# Designing a minibinder for chloroplastic translation initiation factor IF-1

The target is translation initiation factor IF-1, chloroplastic, from Viridiplantae.

Target sequence: MTTNKKENFKQNGLKLKGVVKQCLSNGMFYVKLENNFQVLAHLSGKIRRNSIRILLGDNVIVELSPYDLSRGRILYRLNQKKK

Starting binder: SPEEIEEEKREFYERILAQLKGLREMFSKVLKARESGGKAEGLPDYSREELENIYRFFENLLKRFEKEEPSPIVEELKKEIKEIMELVEKLMQQ

Modelled complex:
């Protein structure tokens, strides 16, 4: 197991990997996704509650909004892993 | 003005359409890679459960646009969503 949550993708919604390209104010970020599109993403409540910092260049999982595919929320920060 | 509101709505839908086309291209590449027995570098590797969730996401999105008043841009949006759903369905059968 790479984390305590092996089922990262069980939640409803379209989840894509991305790289943070720009940090904005108020917990907003531009993230370049696997489909090469850039989205405006905010931090999920879980990330905020756990005081996880999201920085430029971080790899993240973004859940796209069903109401606007150019917007999403950052669910998890992915870390570089050595094994 | 009504013309400005309608133009802003069209521009918003055009942006969504471009994103849907990008997603369709991504899923098409994933499918082609799997059909060739390979794995495309930099493309997602979805599990069956993830693909089922993705299918439901687009199914719900399609239902939302089916409630919209018909127009050329709405029909294009629905067409792209249906094509993505077909690609995802094929991926689930792999």

All structures and binding effects here come from computation, with none measured in the laboratory.

## Variant 1

Q: The starting binder has no reliable pose, so its contacts are unknown. What does L20R+F57L, in its first and second helices respectively, do?

A: Predicted affinity is lower, and there is still no dependable pose to explain why. The start remains the incumbent, the best design so far.

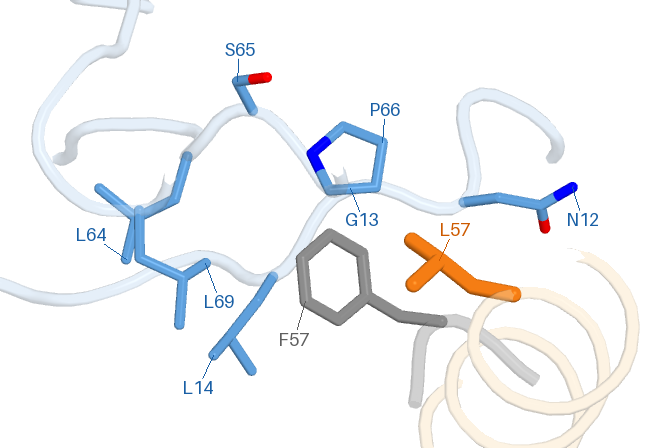
F57L near target L14, P66 and L69, with the old side chain gray, the new one orange and target residues blue. In every panel, a dashed line is a polar contact in that particular model; the text goes by what most predictions agree on, which may be fewer bonds.

## Variant 2

Q: With the incumbent's contacts still unknown, how does Q19A+G22S in helix 1 fare?

A: It is strongly favored by the calculation and becomes the incumbent. A pose emerges, with A19 against target F37, a strand residue, and S22 against target N35, in a loop. Alanine may let the helix approach closely, and serine may stiffen it relative to glycine, but neither change is tested alone.

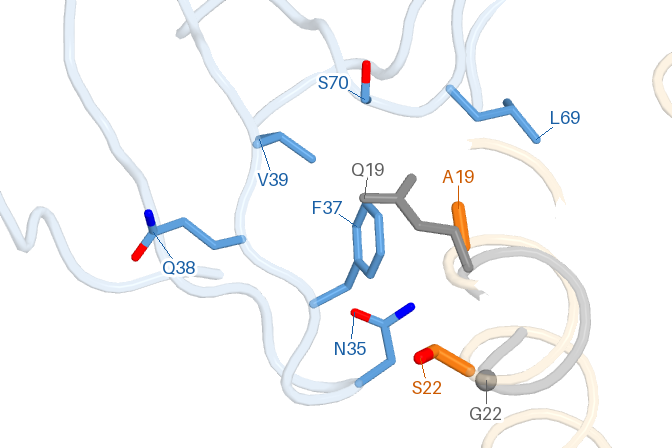
Q19A+G22S beside target N35 and F37.

## Variant 3

Q: Binder A19 rests on target F37. What follows from A19E?

A: Predicted affinity is far lower, and no reliable pose remains. Glutamate is probably too long and too charged for this spot beside an aromatic ring. A19 stays.

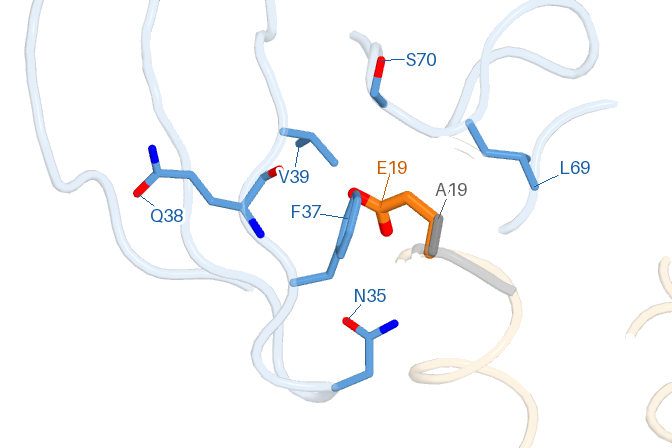
A19E overlaid on the incumbent's pose, near target F37 and L69.

## Variant 4

Q: Binder N53, in helix 2, has no consistent contact with the target. Does N53S matter?

A: Predicted affinity is essentially unchanged, and N53 is kept. Serine makes no lasting contact either, which likely explains the tolerance.

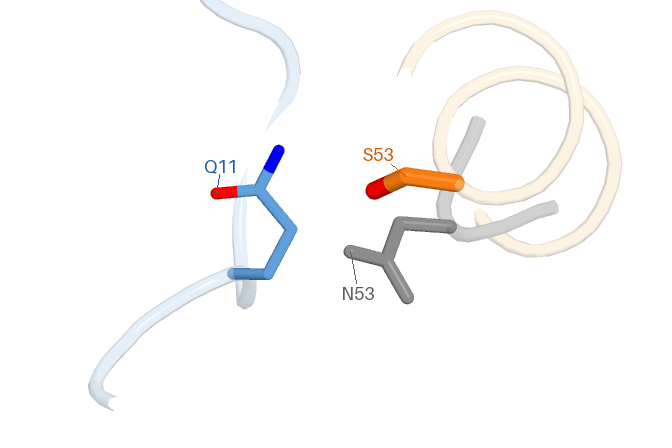
N53S near target Q11.

## Variant 5

Q: Binder F57 lies against target loop residues G13, P66 and L69. How does F57M compare?

A: The variant is predicted to bind more tightly and takes over as incumbent. M57 meets target L14 and P66, while binder Y46 gains a hydrogen bond to the backbone of target K15. A nonpolar chain may settle between these loops more easily than a rigid ring.

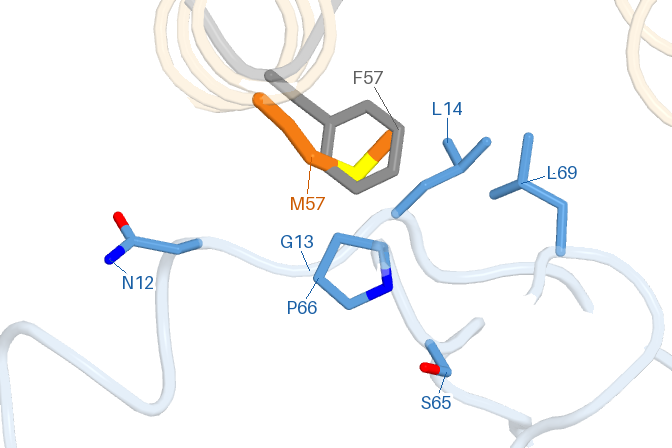
F57M among target G13, L14, P66 and L69.

## Variant 6

Q: In the incumbent's helix 1, S22 now touches target F37, and M26 touches target L16 and N35. What about S22T+M26V?

A: The calculation strongly disfavors the pair, and it is dropped. T22 still meets target F37 and binder E25 gains a hydrogen bond to target N35, but V26 loses steady contact. Valine may be too short, and both new residues are beta-branched, which suits helices poorly. The blame cannot be divided.

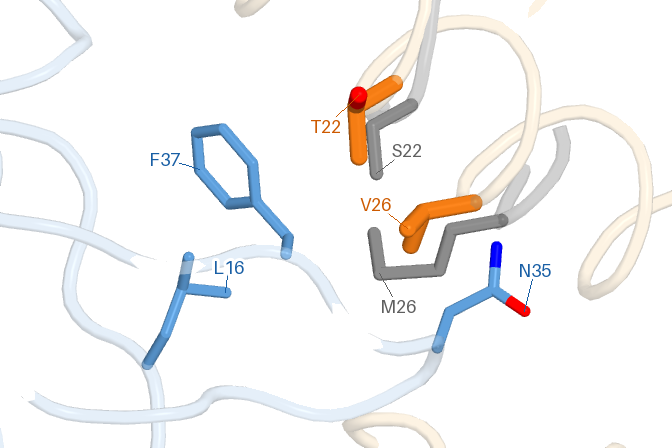
S22T+M26V near target L16, N35 and F37.

## Variant 7

Q: Binder S22 sits against target F37. What happens with S22K?

A: The variant is predicted to bind much more weakly, so S22 stays. The pose shifts, leaving K22 without a regular partner. A long, charged side chain probably cannot fit where serine does.

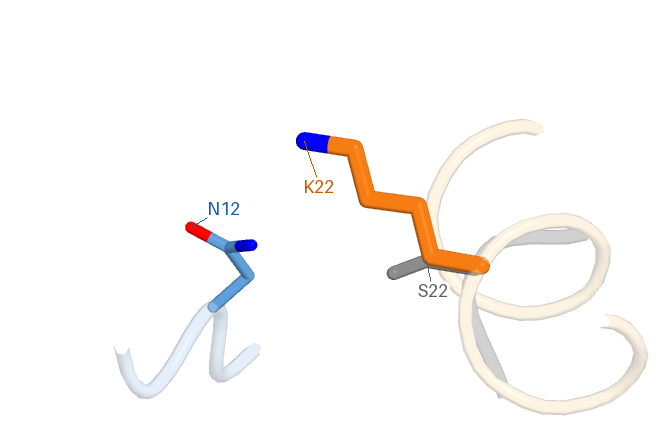
S22K near target N12, with the earlier binder overlaid on the variant's pose.

## Variant 8

Q: Binder M57 contacts target L14 and P66. How does M57L fare?

A: Predicted affinity is about level, and the incumbent keeps M57. Leucine touches target G13 and L14, suggesting that either nonaromatic, hydrophobic side chain serves here.

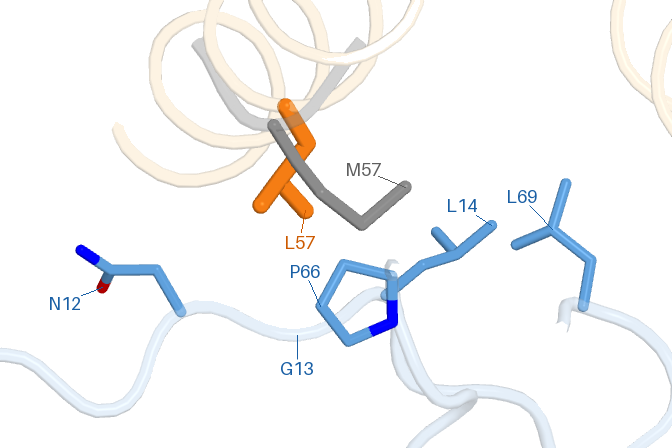
M57L near target G13, L14 and P66.

## Variant 9

Q: Binder R15, in helix 1, only grazes target F37, D68 and S70. What does R15Y do?

A: It is heavily disfavored by the calculation and is discarded. The model no longer places the binder reliably. Such light contacts hardly explain the loss, though arginine's positive charge near target D68 may matter.

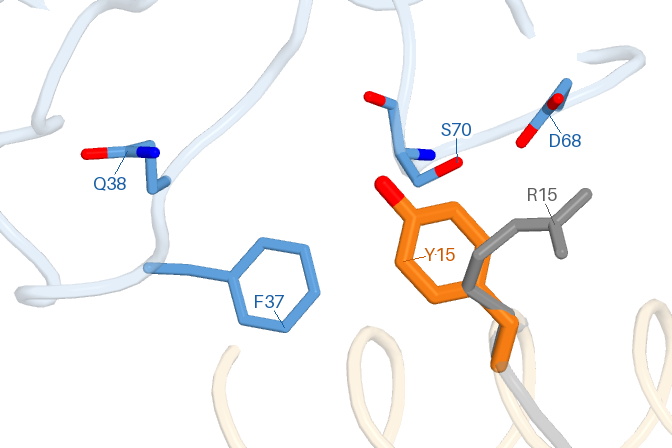
R15Y overlaid on the incumbent's pose, near target F37, D68 and S70.

## Variant 10

Q: Binder A19 now touches both F37 and L69 of the target. What is the effect of A19W?

A: Predicted affinity is much lower, with no trustworthy pose, and A19 stays. Tryptophan is hydrophobic like these neighbors, so its bulk is the likely problem.

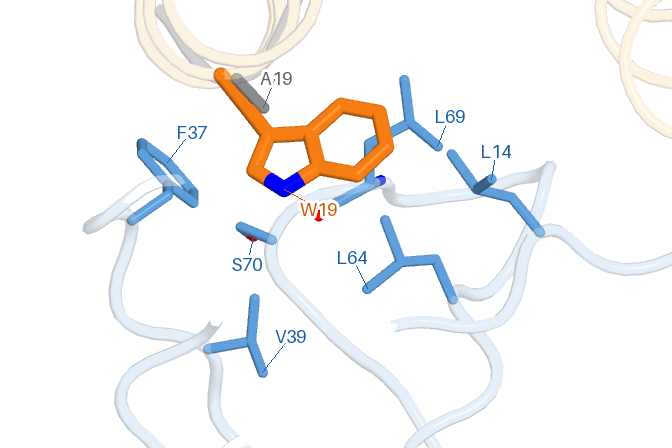
A19W overlaid on the incumbent's pose, near target F37 and L69.

## Variant 11

Q: Binder I16, in helix 1, contacts target D68 and L69, while I54, in helix 2, contacts target L14. How does I16V+I54E compare?

A: It is predicted to bind far more weakly and is set aside. No dependable pose survives. Valine trims a packing side chain and glutamate puts a charge against a leucine, so either or both could be responsible.

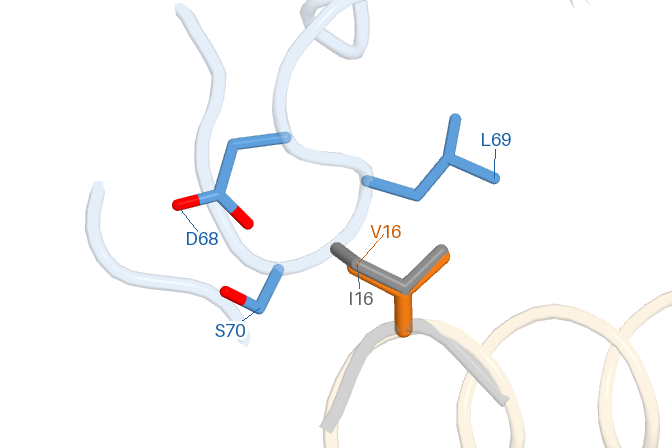
I16V overlaid on the incumbent's pose, near target D68 and L69.

## Variant 12

Q: Binder A18, in helix 1, just brushes target F37. What comes of A18P?

A: The calculation favors it, making it the incumbent. P18 packs against target F37, and binder R15 gains a salt bridge to target D68. Proline usually disrupts helices, but here its ring may suit the aromatic surface, or a small bend may position R15.

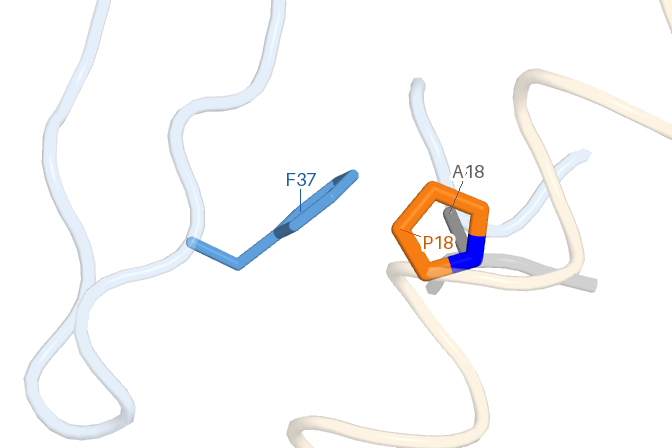
A18P beside target F37.

## Variant 13

Q: Binder I54 leans on target L14. What does I54Y bring?

A: Predicted affinity holds roughly steady, so I54 is kept. Y54 retains that contact and hydrogen-bonds to the backbone of target K15. Binder L23 reaches target L69, and binder N53 bonds to the backbone of target N12. However, binder M57 and F58 both lose target L14, so gains and losses plausibly cancel.

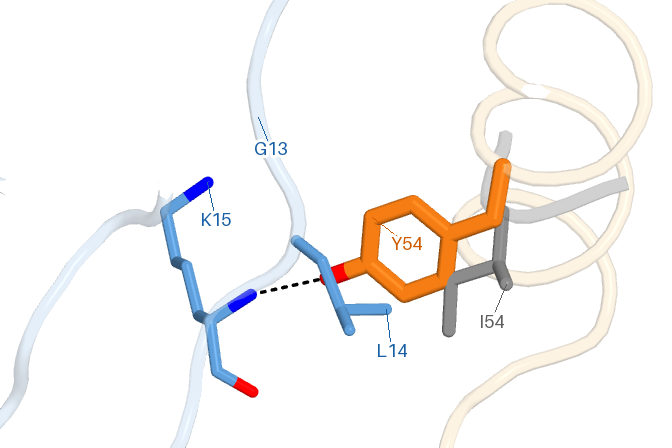
I54Y near target L14 and K15.

## Variant 14

Q: Binder R15 forms a salt bridge with target D68 and both hydrogen-bonds to and packs against target S70. Binder M57 touches target G13, L14 and P66. How does R15P+M57Y fare?

A: Predicted affinity is far lower, no reliable pose is found, and the incumbent stands. Proline cannot make arginine's polar contacts, and tyrosine returns a ring to position 57. Both are plausible costs, but they are not separated here.

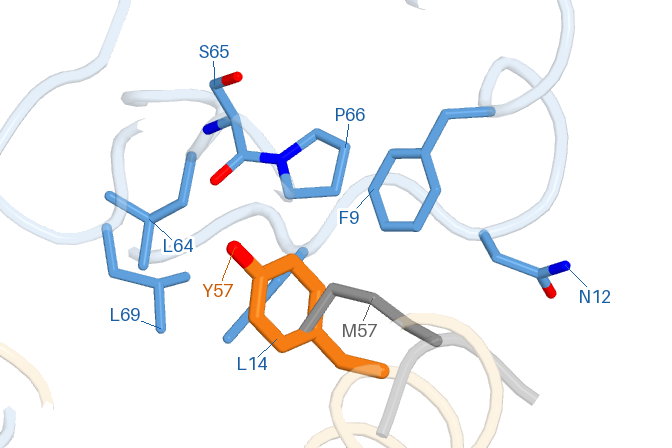
M57Y near target L14, P66 and L69.

## Variant 15

Q: Binder A19 still sits against target F37 and L69. What about A19R?

A: The variant is predicted to bind more weakly, and A19 remains. R19 keeps both contacts, adds target S70 and hydrogen-bonds to the backbone of target Q38, while binder S22 bonds to the backbone of target N35. These additions do not explain the decline. As with glutamate and tryptophan, size may be the cost.

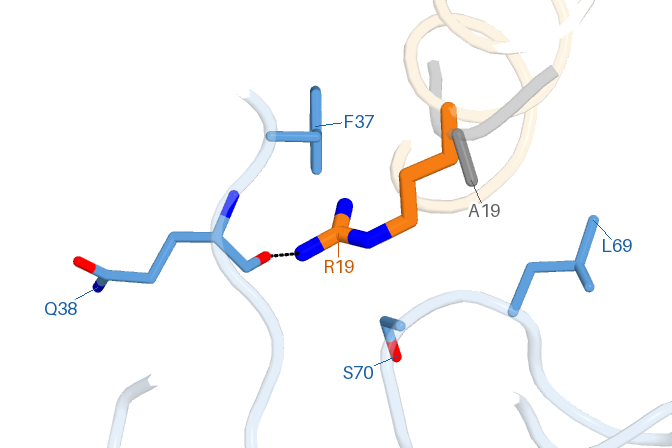
A19R among target F37, Q38, L69 and S70.

## Variant 16

Q: Binder L23, in helix 1, contacts target L14 and the strand residue L64. What follows from L23P?

A: It is sharply disfavored by the calculation and is dropped. The pose becomes uncertain. Proline probably gives up leucine's reach into this hydrophobic patch and may also distort the helix.

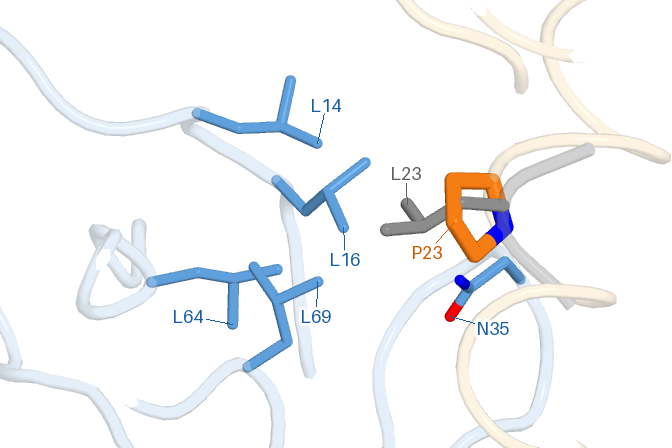
L23P overlaid on the incumbent's pose, near target L14 and L64.

## Variant 17

Q: Binder L61, in helix 2, makes only faint contact with target P66 and L69. How does L61M compare?

A: Predicted affinity is higher, and this becomes the incumbent. M61 packs against both residues, and binder L23 gains contact with target L69. The longer, unbranched side chain likely closes a small gap.

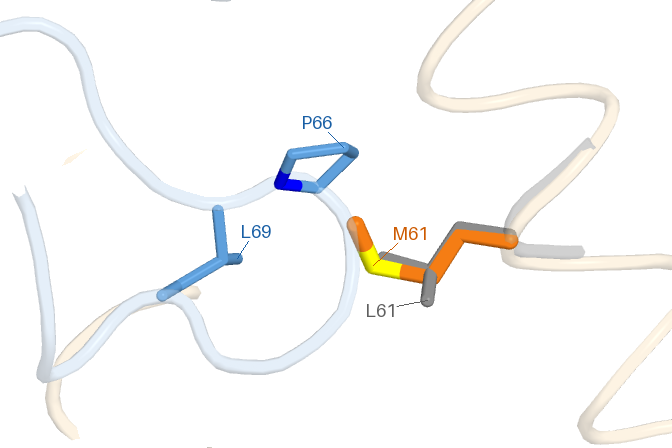
L61M beside target P66 and L69.

## Variant 18

Q: Binder F12, in helix 1, rests against target D68. What does F12L do?

A: The calculation rates the two about equally, so F12 stays. Leucine keeps the contact, suggesting that a ring is unnecessary. Binder I16 loses target L69 and binder R15 comes near the like-charged target R71, without an evident net cost.

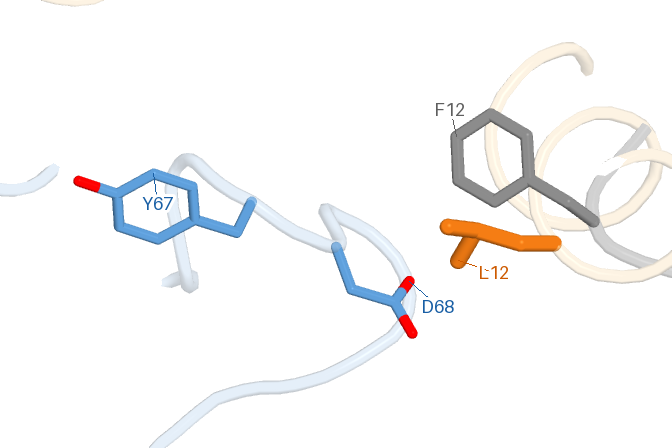
F12L near target Y67 and D68.

## The final design and what the target wants

The best design is variant 17, carrying A18P+Q19A+G22S+F57M+L61M. It has a well-defined modelled interface and is predicted to bind far more tightly than the start.

Final binder: SPEEIEEEKREFYERILPALKSLREMFSKVLKARESGGKAEGLPDYSREELENIYRMFENMLKRFEKEEPSPIVEELKKEIKEIMELVEKLMQQ

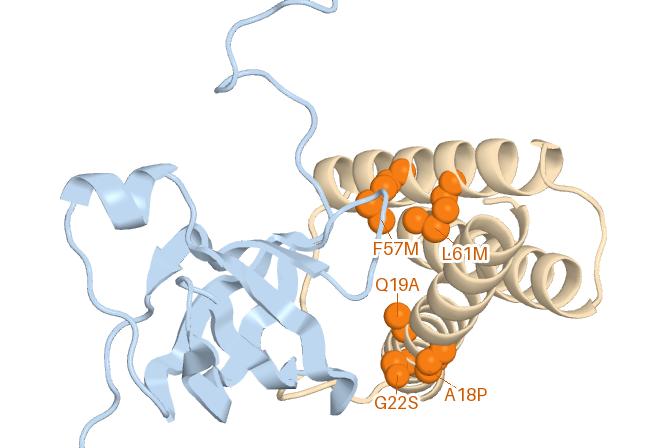
The final complex, with the target pale blue, the binder pale orange and side chains that differ from the start as orange spheres.

The predictions favor hydrophobic cover over target L14, P66 and L69. Binder I16, L20, L23 and M61 contact target L69, while binder L23, Y46, I54, M57 and F58 surround target L14. Methionine is preferred at binder position 61, and methionine or leucine at 57, both on helix 2. Binder position 54 also accepts tyrosine, and 12 accepts leucine.

Against target F37, the predictions favor compact side chains: binder P18, A19 and S22. Nearby, binder M26 reaches target L16 and N35. Among the polar contacts, they favor arginine at binder position 15, paired with target D68 and S70. Binder Y46 and R64 add hydrogen bonds to the backbone of target K15 and P66, respectively.

The calculations argue against large or charged side chains at binder position 19, lysine at 22, tyrosine at 15 and proline at 23. L20R+F57L, S22T+M26V, I16V+I54E and R15P+M57Y are also disfavored, although each of those verdicts applies only to the pair.